Scientist: The target is a putative methyltransferase from Campylobacter: MKYDGYIQSSNYGDLYFDTLQPNIINFNLIFAGFKPIKNKHYLELGFGMGRSLLTHAVSNEGHFVGTDFNENQVAFAKNICEQTKISNLTLYADSFEQLLERFRKMRAKGEEVGFDFIVLHGIYCWVNEENHQIILSIIKEFLREGGVVYVSYNCLPGRSISMDARHIFKLYSQNENTEDFDKIFSFTEKFAKLDIENDINKNILGTINAHRHSNPICCVHEFLCDSWYLPYFSDMAETMKKRGGGGI
The starting minibinder is: NNDNDIVGLDIFVADDEDDGKPRRYLFILMQGASGEMIILIIRLYADDTDEEIQRLIERARRLAQ

Co-folded model of the target and the binder:
């Protein structure tokens, strides 16, 4: 199932995400009080089948770069790029380590390598520790001043999350000292089935059914963490503090 | 209105050192109405002052409410 820190979801590879557009990211930045970012160079890490990246490249100014280590997905995206004659897009079949080395070599040869946007969509939950550090290096070395990293994931897509279910999951996890969602769901399901005509219990069962096959790492982050921050990027912030000596 | 569906979770600054000059990043953690997790990491300009950064943080927090 796992592929060197990238796990392919059957539903993410062929989806379009307009929230990754430079203009939509800029709208959110302006609304939050930040200056918009002019898109000269845009990088997507893990572009899947390329639905979003290719659409963004056709409909926006700037040069778009992407990598996905799945050679079949890259070949699919390249074929569409050739058929549509997109000229402002570069697609690689690199691992994140290979991409980091490629960018370093390009810079060593005198090329200006730097990005105004770096986008990670749907890969946060699948990043192992080695790839976490490599992504951090890409950001530190190749994100331009005033640039933005945009991370989004939807491991628990658009479905209602019962707060009662979340509370029971946390309580069981704490009492049994476990993060095993097979056990957590099984216990909670037995509880909710005692009275399935109860609307609260229906919502609990709905949450379990919606996420029974979700990645366990995503379930831990979504259901068991008191903080809403993401552990990998929290560790990134801590690493930056230790190296820089400053902090928040 | 799309901003009514986004809930700000945390806003903080992280520093990194490069050649004795800190690189500064602003982290904005959010959750959308559908439960998606959103993180923005903004690399601040070297000449952004602490006062300017604090004003940005306060403004972003007010708008997230």
């Amino acid at each position: 199932m796992k592929y060197d820190g990238y796990i392919q979801s059957s539903n993410y590879g062929d989806l379009y995400f307009d929230t990754l557009q430079p203009n939509i990211i800029n709208f959110n930045l302006i609304f939050a009080g930040f200056k918009p970012i002019k898109n000269k160079h845009y990088l997507e890490l893990g572009f899947g089948m390329g639905r979003s990246l290719l659409t963004h490249a056709v409909s926006n100014e700037g040069h778009f770069v992407g990598t996905d280590f799945n050679e079949n997905q890259v070949a699919f995206a390249k074929n569409i790029c050739e058929q549509t004659k997109i000229s402002n897009l570069t697609l690689y079949a690199d691992s994140f380590e290979q991409l980091l080395e490629r960018f370093r070599k390009m810079r060593a040869k005198g090329e200006e390598v730097g990005f105004d946007f770096i986008v990670l969509h749907g890969i946060y939950c699948w990043v192992n520790e080695e790839n976490h550090q490599i992504i951090l290096s890409i950001i530190k070395e190749f994100l331009r001043e005033g640039g933005v990293v945009y991370v989004s994931y939807n491991c628990l897509p658009g479905r209602s999350i019962s707060m009662d279910a979340r509370h029971i999951f946390k309580l069981y996890s704490q009492n049994e000292n476990t993060e095993d969602f097979d056990k957590i769901f099984s216990f909670t399901e037995k509880f909710a089935k005692l009275d399935i005509e109860n609307d609260i219990n229906k919502n609990i069962l709905g949450t379990i059914n919606a996420h029974r096959h979700s990645n366990p790492i995503c379930c831990v982050h979504e259901f068991l963490c008191d903080s809403w921050y993401l552990p990998y990027f929290s560790d990134m912030a801590e690493t930056m503090k230790k190296r820089g000596g400053g902090g928040i | 209105n799309n901003d009514n569906d986004i809930v700000g979770l945390d806003i903080f600054v992280a520093d990194d050192e490069d050649d004795g000059k800190p690189r500064r990043y602003l982290f904005i953690l959010m959750q959308g109405a559908s439960g998606e997790m959103i993180i923005l990491i903004i690399r601040l300009y070297a000449d952004d002052t602490d006062e300017e950064i604090q004003r940005l943080i306060e403004r972003a927090r007010r708008l997230a409410q």

Colleague: Every structure and binding effect we discuss is computed rather than measured.

Scientist: The starting design is our first template, and its helix residue L56 rests against target F34. Does L56K raise, lower or preserve predicted binding?

Colleague: It preserves it, so the template stays. Lysine still meets target F34, probably through the hydrocarbon stretch of its side chain.

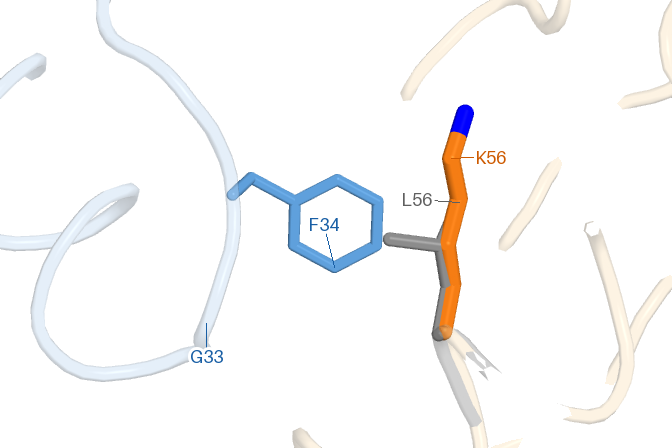
Binder L56K beside target G33 and F34, with the old side chain gray, the new one orange and target residues blue. Throughout, dashed lines are the polar contacts of just the one model drawn; the discussion ignores those that don't recur across predictions.

Scientist: Next come F27I, L40M and L56I together. Binder F27, on the second strand, touches target M236, A237 and M240; binder L40, on the third, touches target Y150; and binder L56 meets target F34. Which is predicted to bind more strongly, variant or template?

Colleague: The variant, which becomes the template. Binder M40 reaches target L29 as well as Y150, binder I56 keeps target F34, and binder I27 only grazes target M236. Binder R59 also gains a hydrogen bond to the backbone of target F31. Flexible methionine may fit its nonpolar surroundings better, but no replacement can be credited alone.

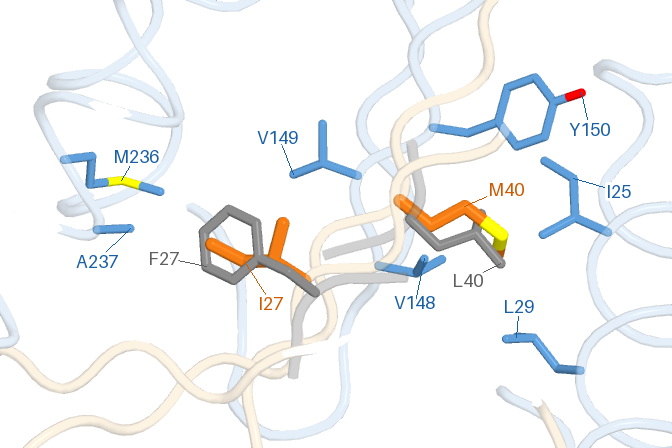
Binder L40M and F27I with target L29, Y150, M236 and A237.

Scientist: On the first strand, binder D16 forms a salt bridge with target K140 and touches target M240. On the second, binder L29 touches target L230. Which way do D16Y and L29W shift affinity?

Colleague: Neither way in the prediction, so neither is kept. Tyrosine lies against target K140 without the charge pairing, tryptophan only brushes target Y153, and the binder shifts. The extra bulk seems to find little to grip.

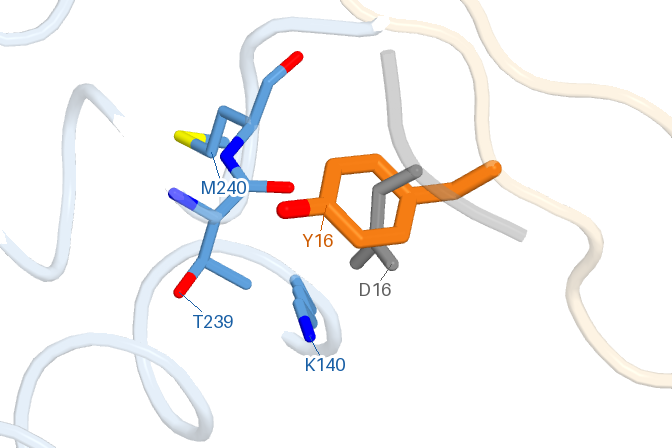
Binder D16Y with target K140, T239 and M240.

Scientist: Binder D18, on the first strand, has no lasting target contact. Should D18F be considered a downgrade?

Colleague: No, a predicted upgrade, and the new template. Phenylalanine lies against target K140 and E141, plausibly using the carbon stems of those charged side chains. The binder also repositions, with its D10 and F12 reaching target K241, so the benefit may be partly indirect.

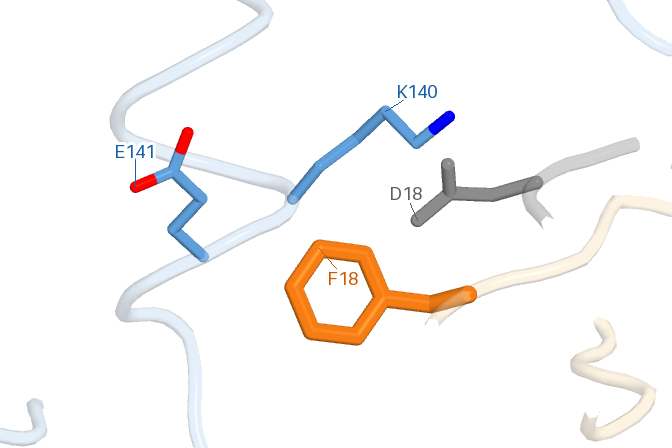
Binder D18F with target K140 and E141.

Scientist: On the same strand, binder L9 just grazes target F233. What does L9F do to binding?

Colleague: Predicted binding is preserved, and leucine stays. The ring finds no stable partner on the target, which may be why it adds nothing.

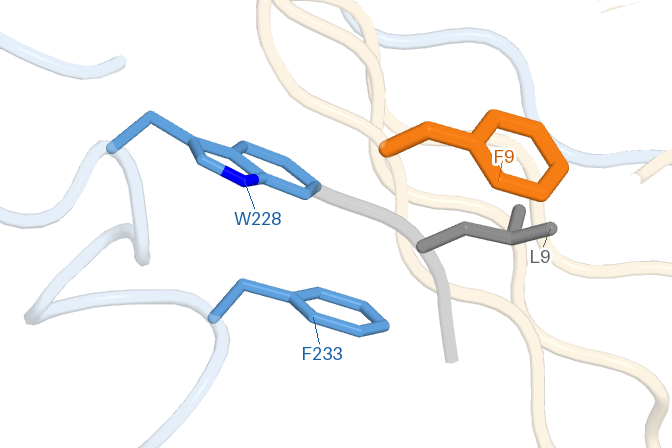
Binder L9F with target W228 and F233.

Scientist: Neither G32 on the binder's second strand nor A60 on its helix holds a target contact. How does G32F with A60I rank against the template?

Colleague: The variant is predicted to be stronger, and both replacements carry forward. Binder I60 reaches target A32 and F34, while binder F32 makes no lasting contact. Fuller coverage of that nonpolar patch is a plausible cause, though the replacements are not tested separately.

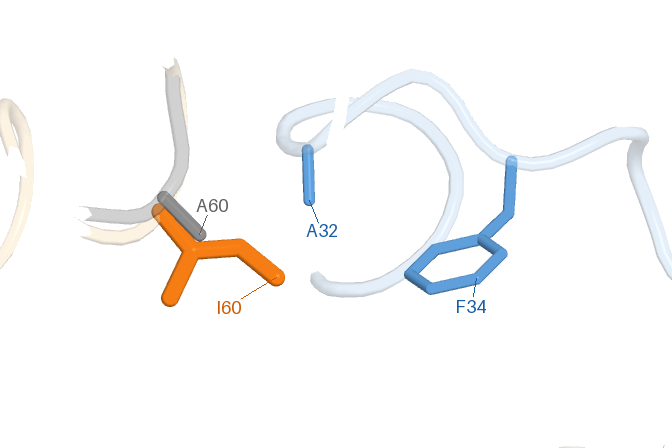
Binder A60I with target A32 and F34, the old binder laid onto the new pose.

Scientist: Binder F18 now touches target E141, and binder L26, on the second strand, touches target F34. Where do F18Y and L26A move affinity?

Colleague: Computed affinity stays level, and the template stands. Tyrosine touches target K140 and E141, while alanine still meets target F34, joined by binder L44. Keeping both patches covered may explain the tie.

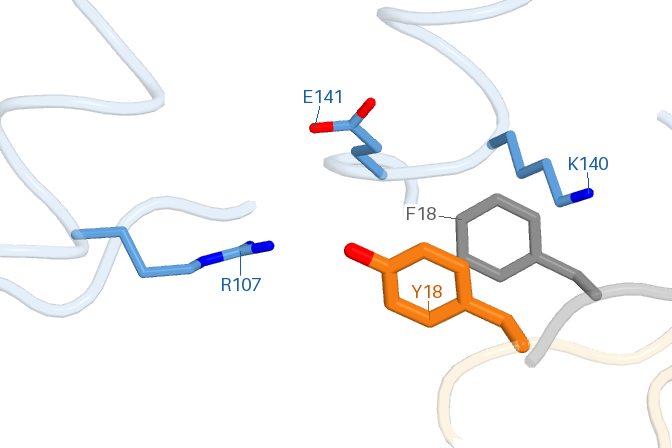
Binder F18Y with target R107, K140 and E141.

Scientist: The backbone of binder loop residue A46 hydrogen-bonds to target E145. Is A46H a step down?

Colleague: No, a lateral move in the prediction, and it is not adopted. Histidine keeps that bond and adds another to target E145, perhaps gaining little because water competes for such bonds.

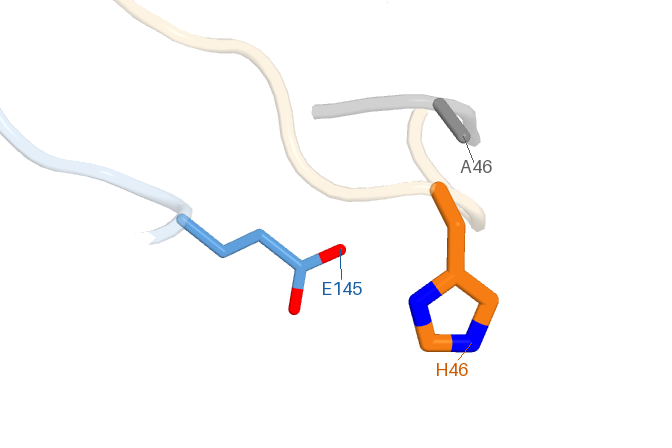
Binder A46H with target E145.

Scientist: In that loop, binder D48 forms a salt bridge with target K35. Does D48Y strengthen, weaken or preserve binding?

Colleague: It is expected to preserve it, so aspartate remains. Tyrosine leans on target K35 and hydrogen-bonds to its backbone, apparently an even trade for the salt bridge.

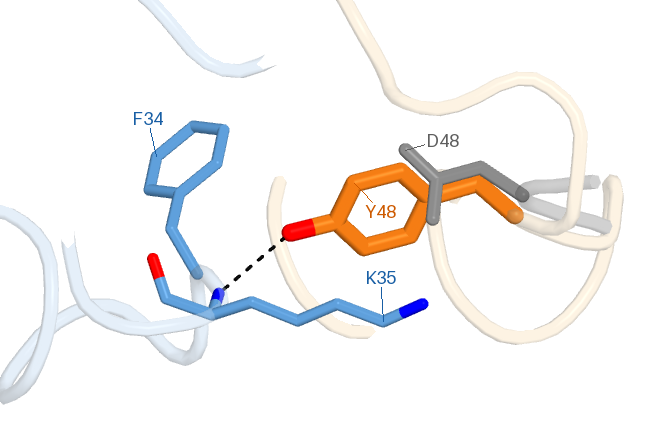
Binder D48Y with target F34 and K35.

Scientist: Binder I27 touches target M240, binder L29 touches target F233, and binder loop residue Y45 touches target K35, E145 and G146. Which binds more strongly, the template or a variant with I27K, L29M and Y45L?

Colleague: They are modelled as equivalent, so the template holds. In a shifted pose, lysine hydrogen-bonds to the target backbone at M240, G244, G245 and G247, and methionine spans target F233, M236, A237 and M240. Leucine keeps only target E145, however, and binder D47 and D48 lose their salt bridges to target K35. Gains and losses may cancel.

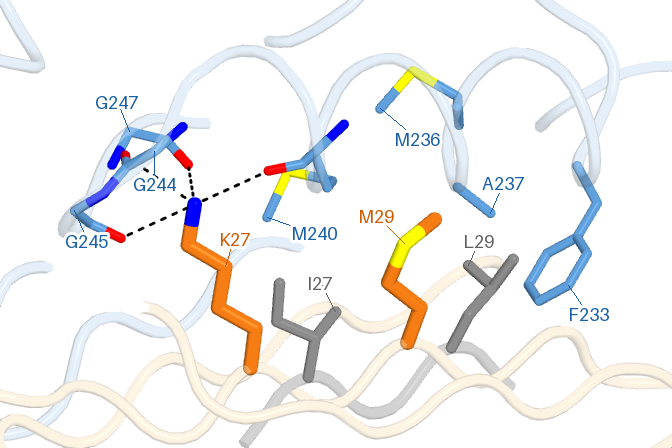
Binder L29M and I27K with target F233, M236, A237, M240, G244, G245 and G247.

Scientist: On the third strand, binder I41 pairs backbones with target V149 and touches target V149 and M240. Binder I42 touches target L29, F34 and V148, and binder I56 touches target G33 and F34. Which way do I41E, I42R and I56M shift affinity?

Colleague: Sharply downward in the prediction, so none is kept. The binder shifts. Glutamate retains the backbone pairing and forms a salt bridge with target R243, arginine bonds to the target backbone at K35 and G146, and methionine keeps target F34. But binder positions 40 and 42 both lose target L29. Placing charges among nonpolar residues probably costs more than the new bonds repay, though the blame cannot be apportioned.

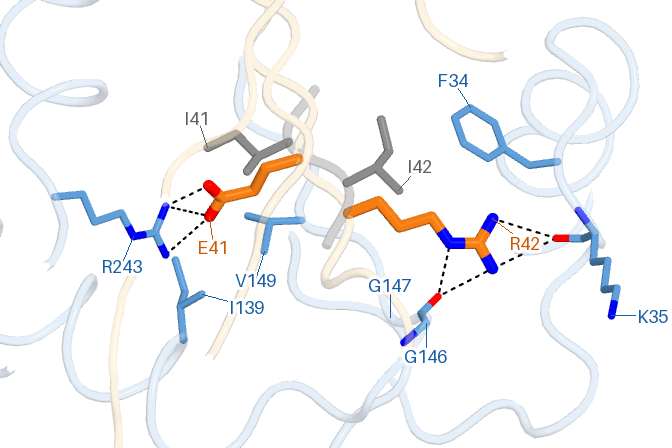
Binder I42R and I41E with target F34, K35, G146, V149 and R243.

Scientist: Binder Y25, on the second strand, brushes target K140 and L143. Binder I41 sits as before, and binder R43 lies along target L143 to E145, pairing backbones with target G146 and G147. Are Y25Q, I41H and R43N together a downgrade?

Colleague: Yes, a large predicted downgrade, and the template stays. Glutamine skims target I139 and G245, histidine touches target V149, M240 and I248, and both histidine and asparagine keep their backbone pairing. The contacts do not readily explain the drop. A polar side chain at binder position 41 is again a suspect, but is not isolated.

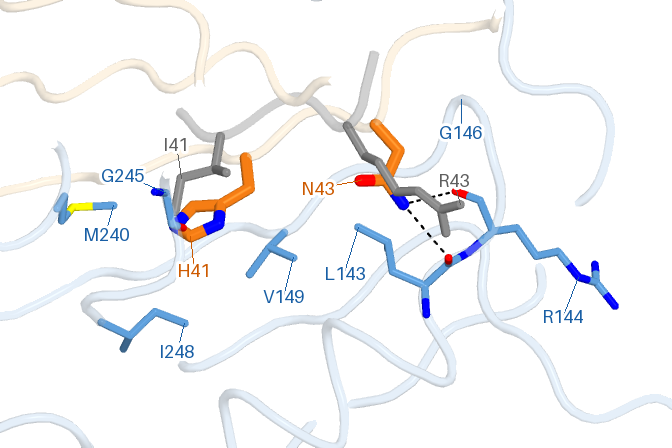
Binder R43N and I41H with target L143, R144, G146, V149, M240 and I248.

Scientist: Binder F12, on the first strand, rests on target A237 and K241, and binder L29 on target F233. Do F12Y and L29V raise, lower or preserve binding?

Colleague: They preserve predicted binding and are not carried forward. Both keep the same partners, as seems reasonable for such conservative replacements.

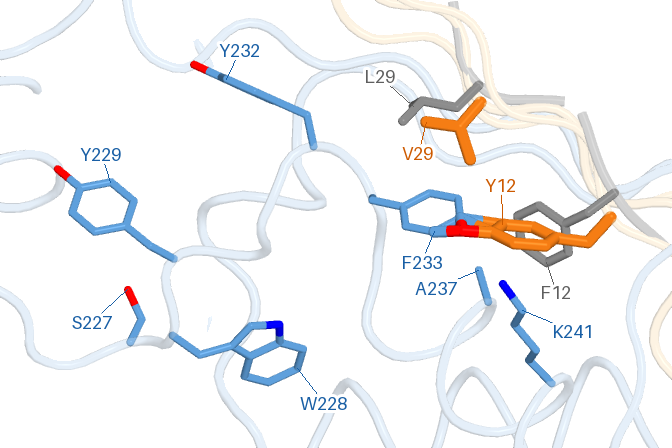
Binder F12Y and L29V with target F233, A237 and K241.

Scientist: With binder L29 still against target F233, how does L29F rank against the template?

Colleague: They look equivalent in the prediction, so leucine stays. The ring touches target A237 as well as F233, but extra contact here seems to matter little.

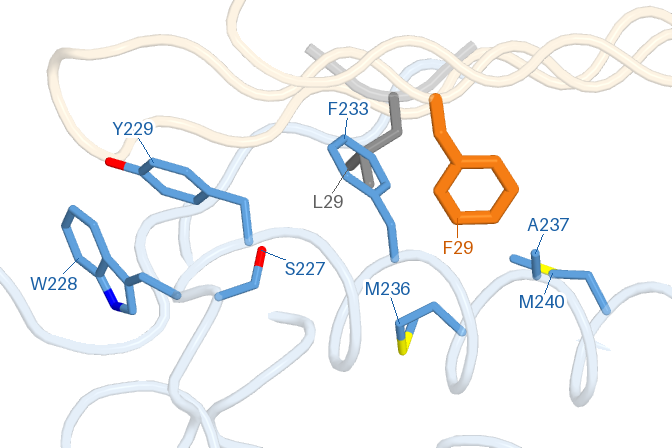
Binder L29F with target F233, M236, A237 and M240.

Scientist: Binder D10, on the first strand, skims target F233, while binder I42 touches target L29, F34 and V148. In which direction do D10E and I42V move affinity?

Colleague: In neither, as modelled, and the template is unchanged. Glutamate reaches target F233 and A237 and forms a salt bridge with target K241. Valine loses target L29 but keeps the other two. A smaller nonpolar residue may suffice, or the two effects may offset.

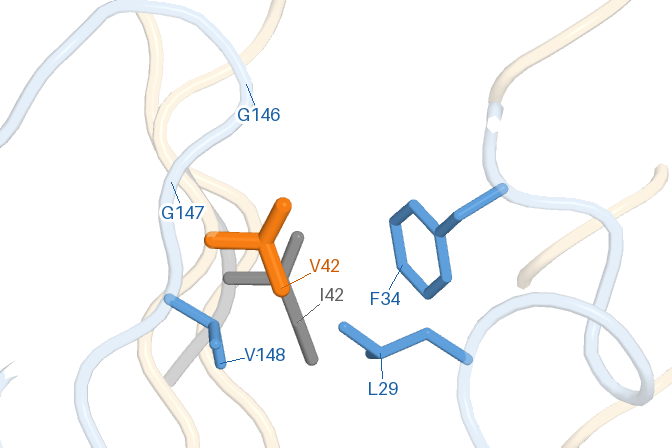
Binder I42V with target L29, F34 and V148.

Scientist: Back at binder L29, which touches target F233, should L29D count as a downgrade?

Colleague: No, essentially a lateral move in predicted binding, and it is not adopted. Aspartate holds no target contact, and the binder shifts so that its I41 meets target F233. This suggests that binder position 29 contributes little.

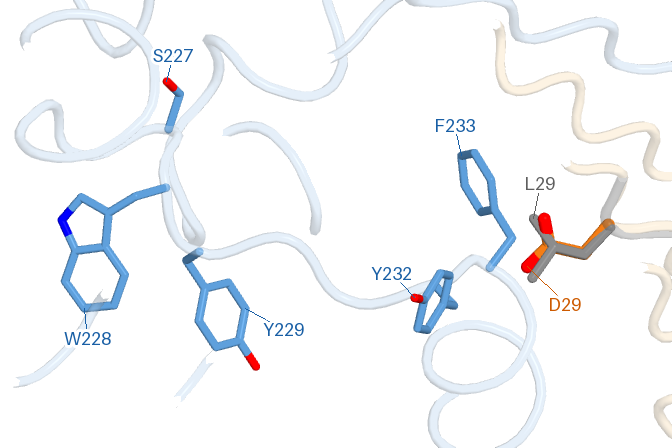
Binder L29D with target W228, Y229 and F233.

Scientist: Binder A14, on the first strand, lightly touches target M240. What does A14V do to binding?

Colleague: It preserves computed binding, so alanine stays. Valine meets target G244, probably too small a contact to matter.

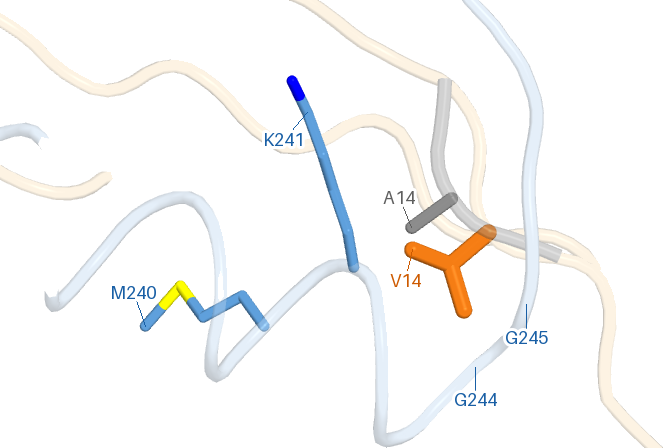
Binder A14V with target M240, K241, G244 and G245.

Scientist: Which design is best overall?

Colleague: The one carrying D18F, F27I, G32F, L40M, L56I and A60I. It is predicted to bind far better than the start, with a confidently modelled interface: NNDNDIVGLDIFVADDEFDGKPRRYLIILMQFASGEMIIMIIRLYADDTDEEIQRIIERIRRLAQ

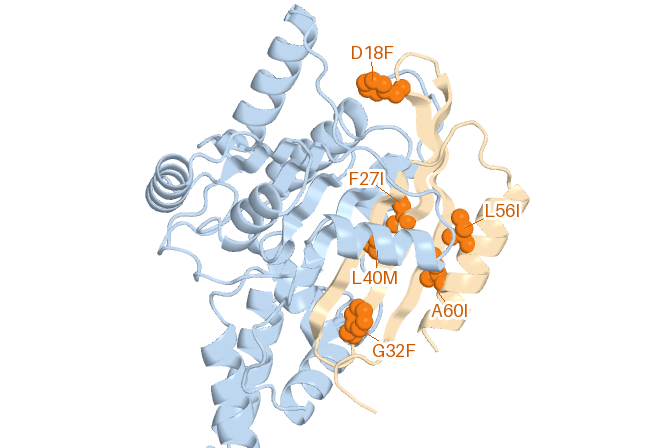
The final complex, with the target pale blue, the binder pale orange and side chains that differ from the start as orange spheres.

Scientist: What does this target want from a binder?

Colleague: The predictions favor a strand whose backbone pairs with the target's, through binder M37, I39, I41 and R43 opposite target Y153, V151, V149, G147 and G146. They favor nonpolar side chains along its middle, such as methionine at binder position 40 and isoleucines at 41 and 42. On either side, they favor nonpolar helix residues, as in binder I56 and I60, over target A32 to F34, and an aromatic ring at binder position 18 beside target K140 and E141.

Binder position 56 also tolerates lysine, position 29 accepts varied chemistry, and added loop hydrogen bonds bring no clear predicted gain. Above all, the predictions favor keeping charged or polar side chains away from binder positions 41 and 42: both variants with large predicted losses put one or more there, among other replacements, even though their backbone pairing survives.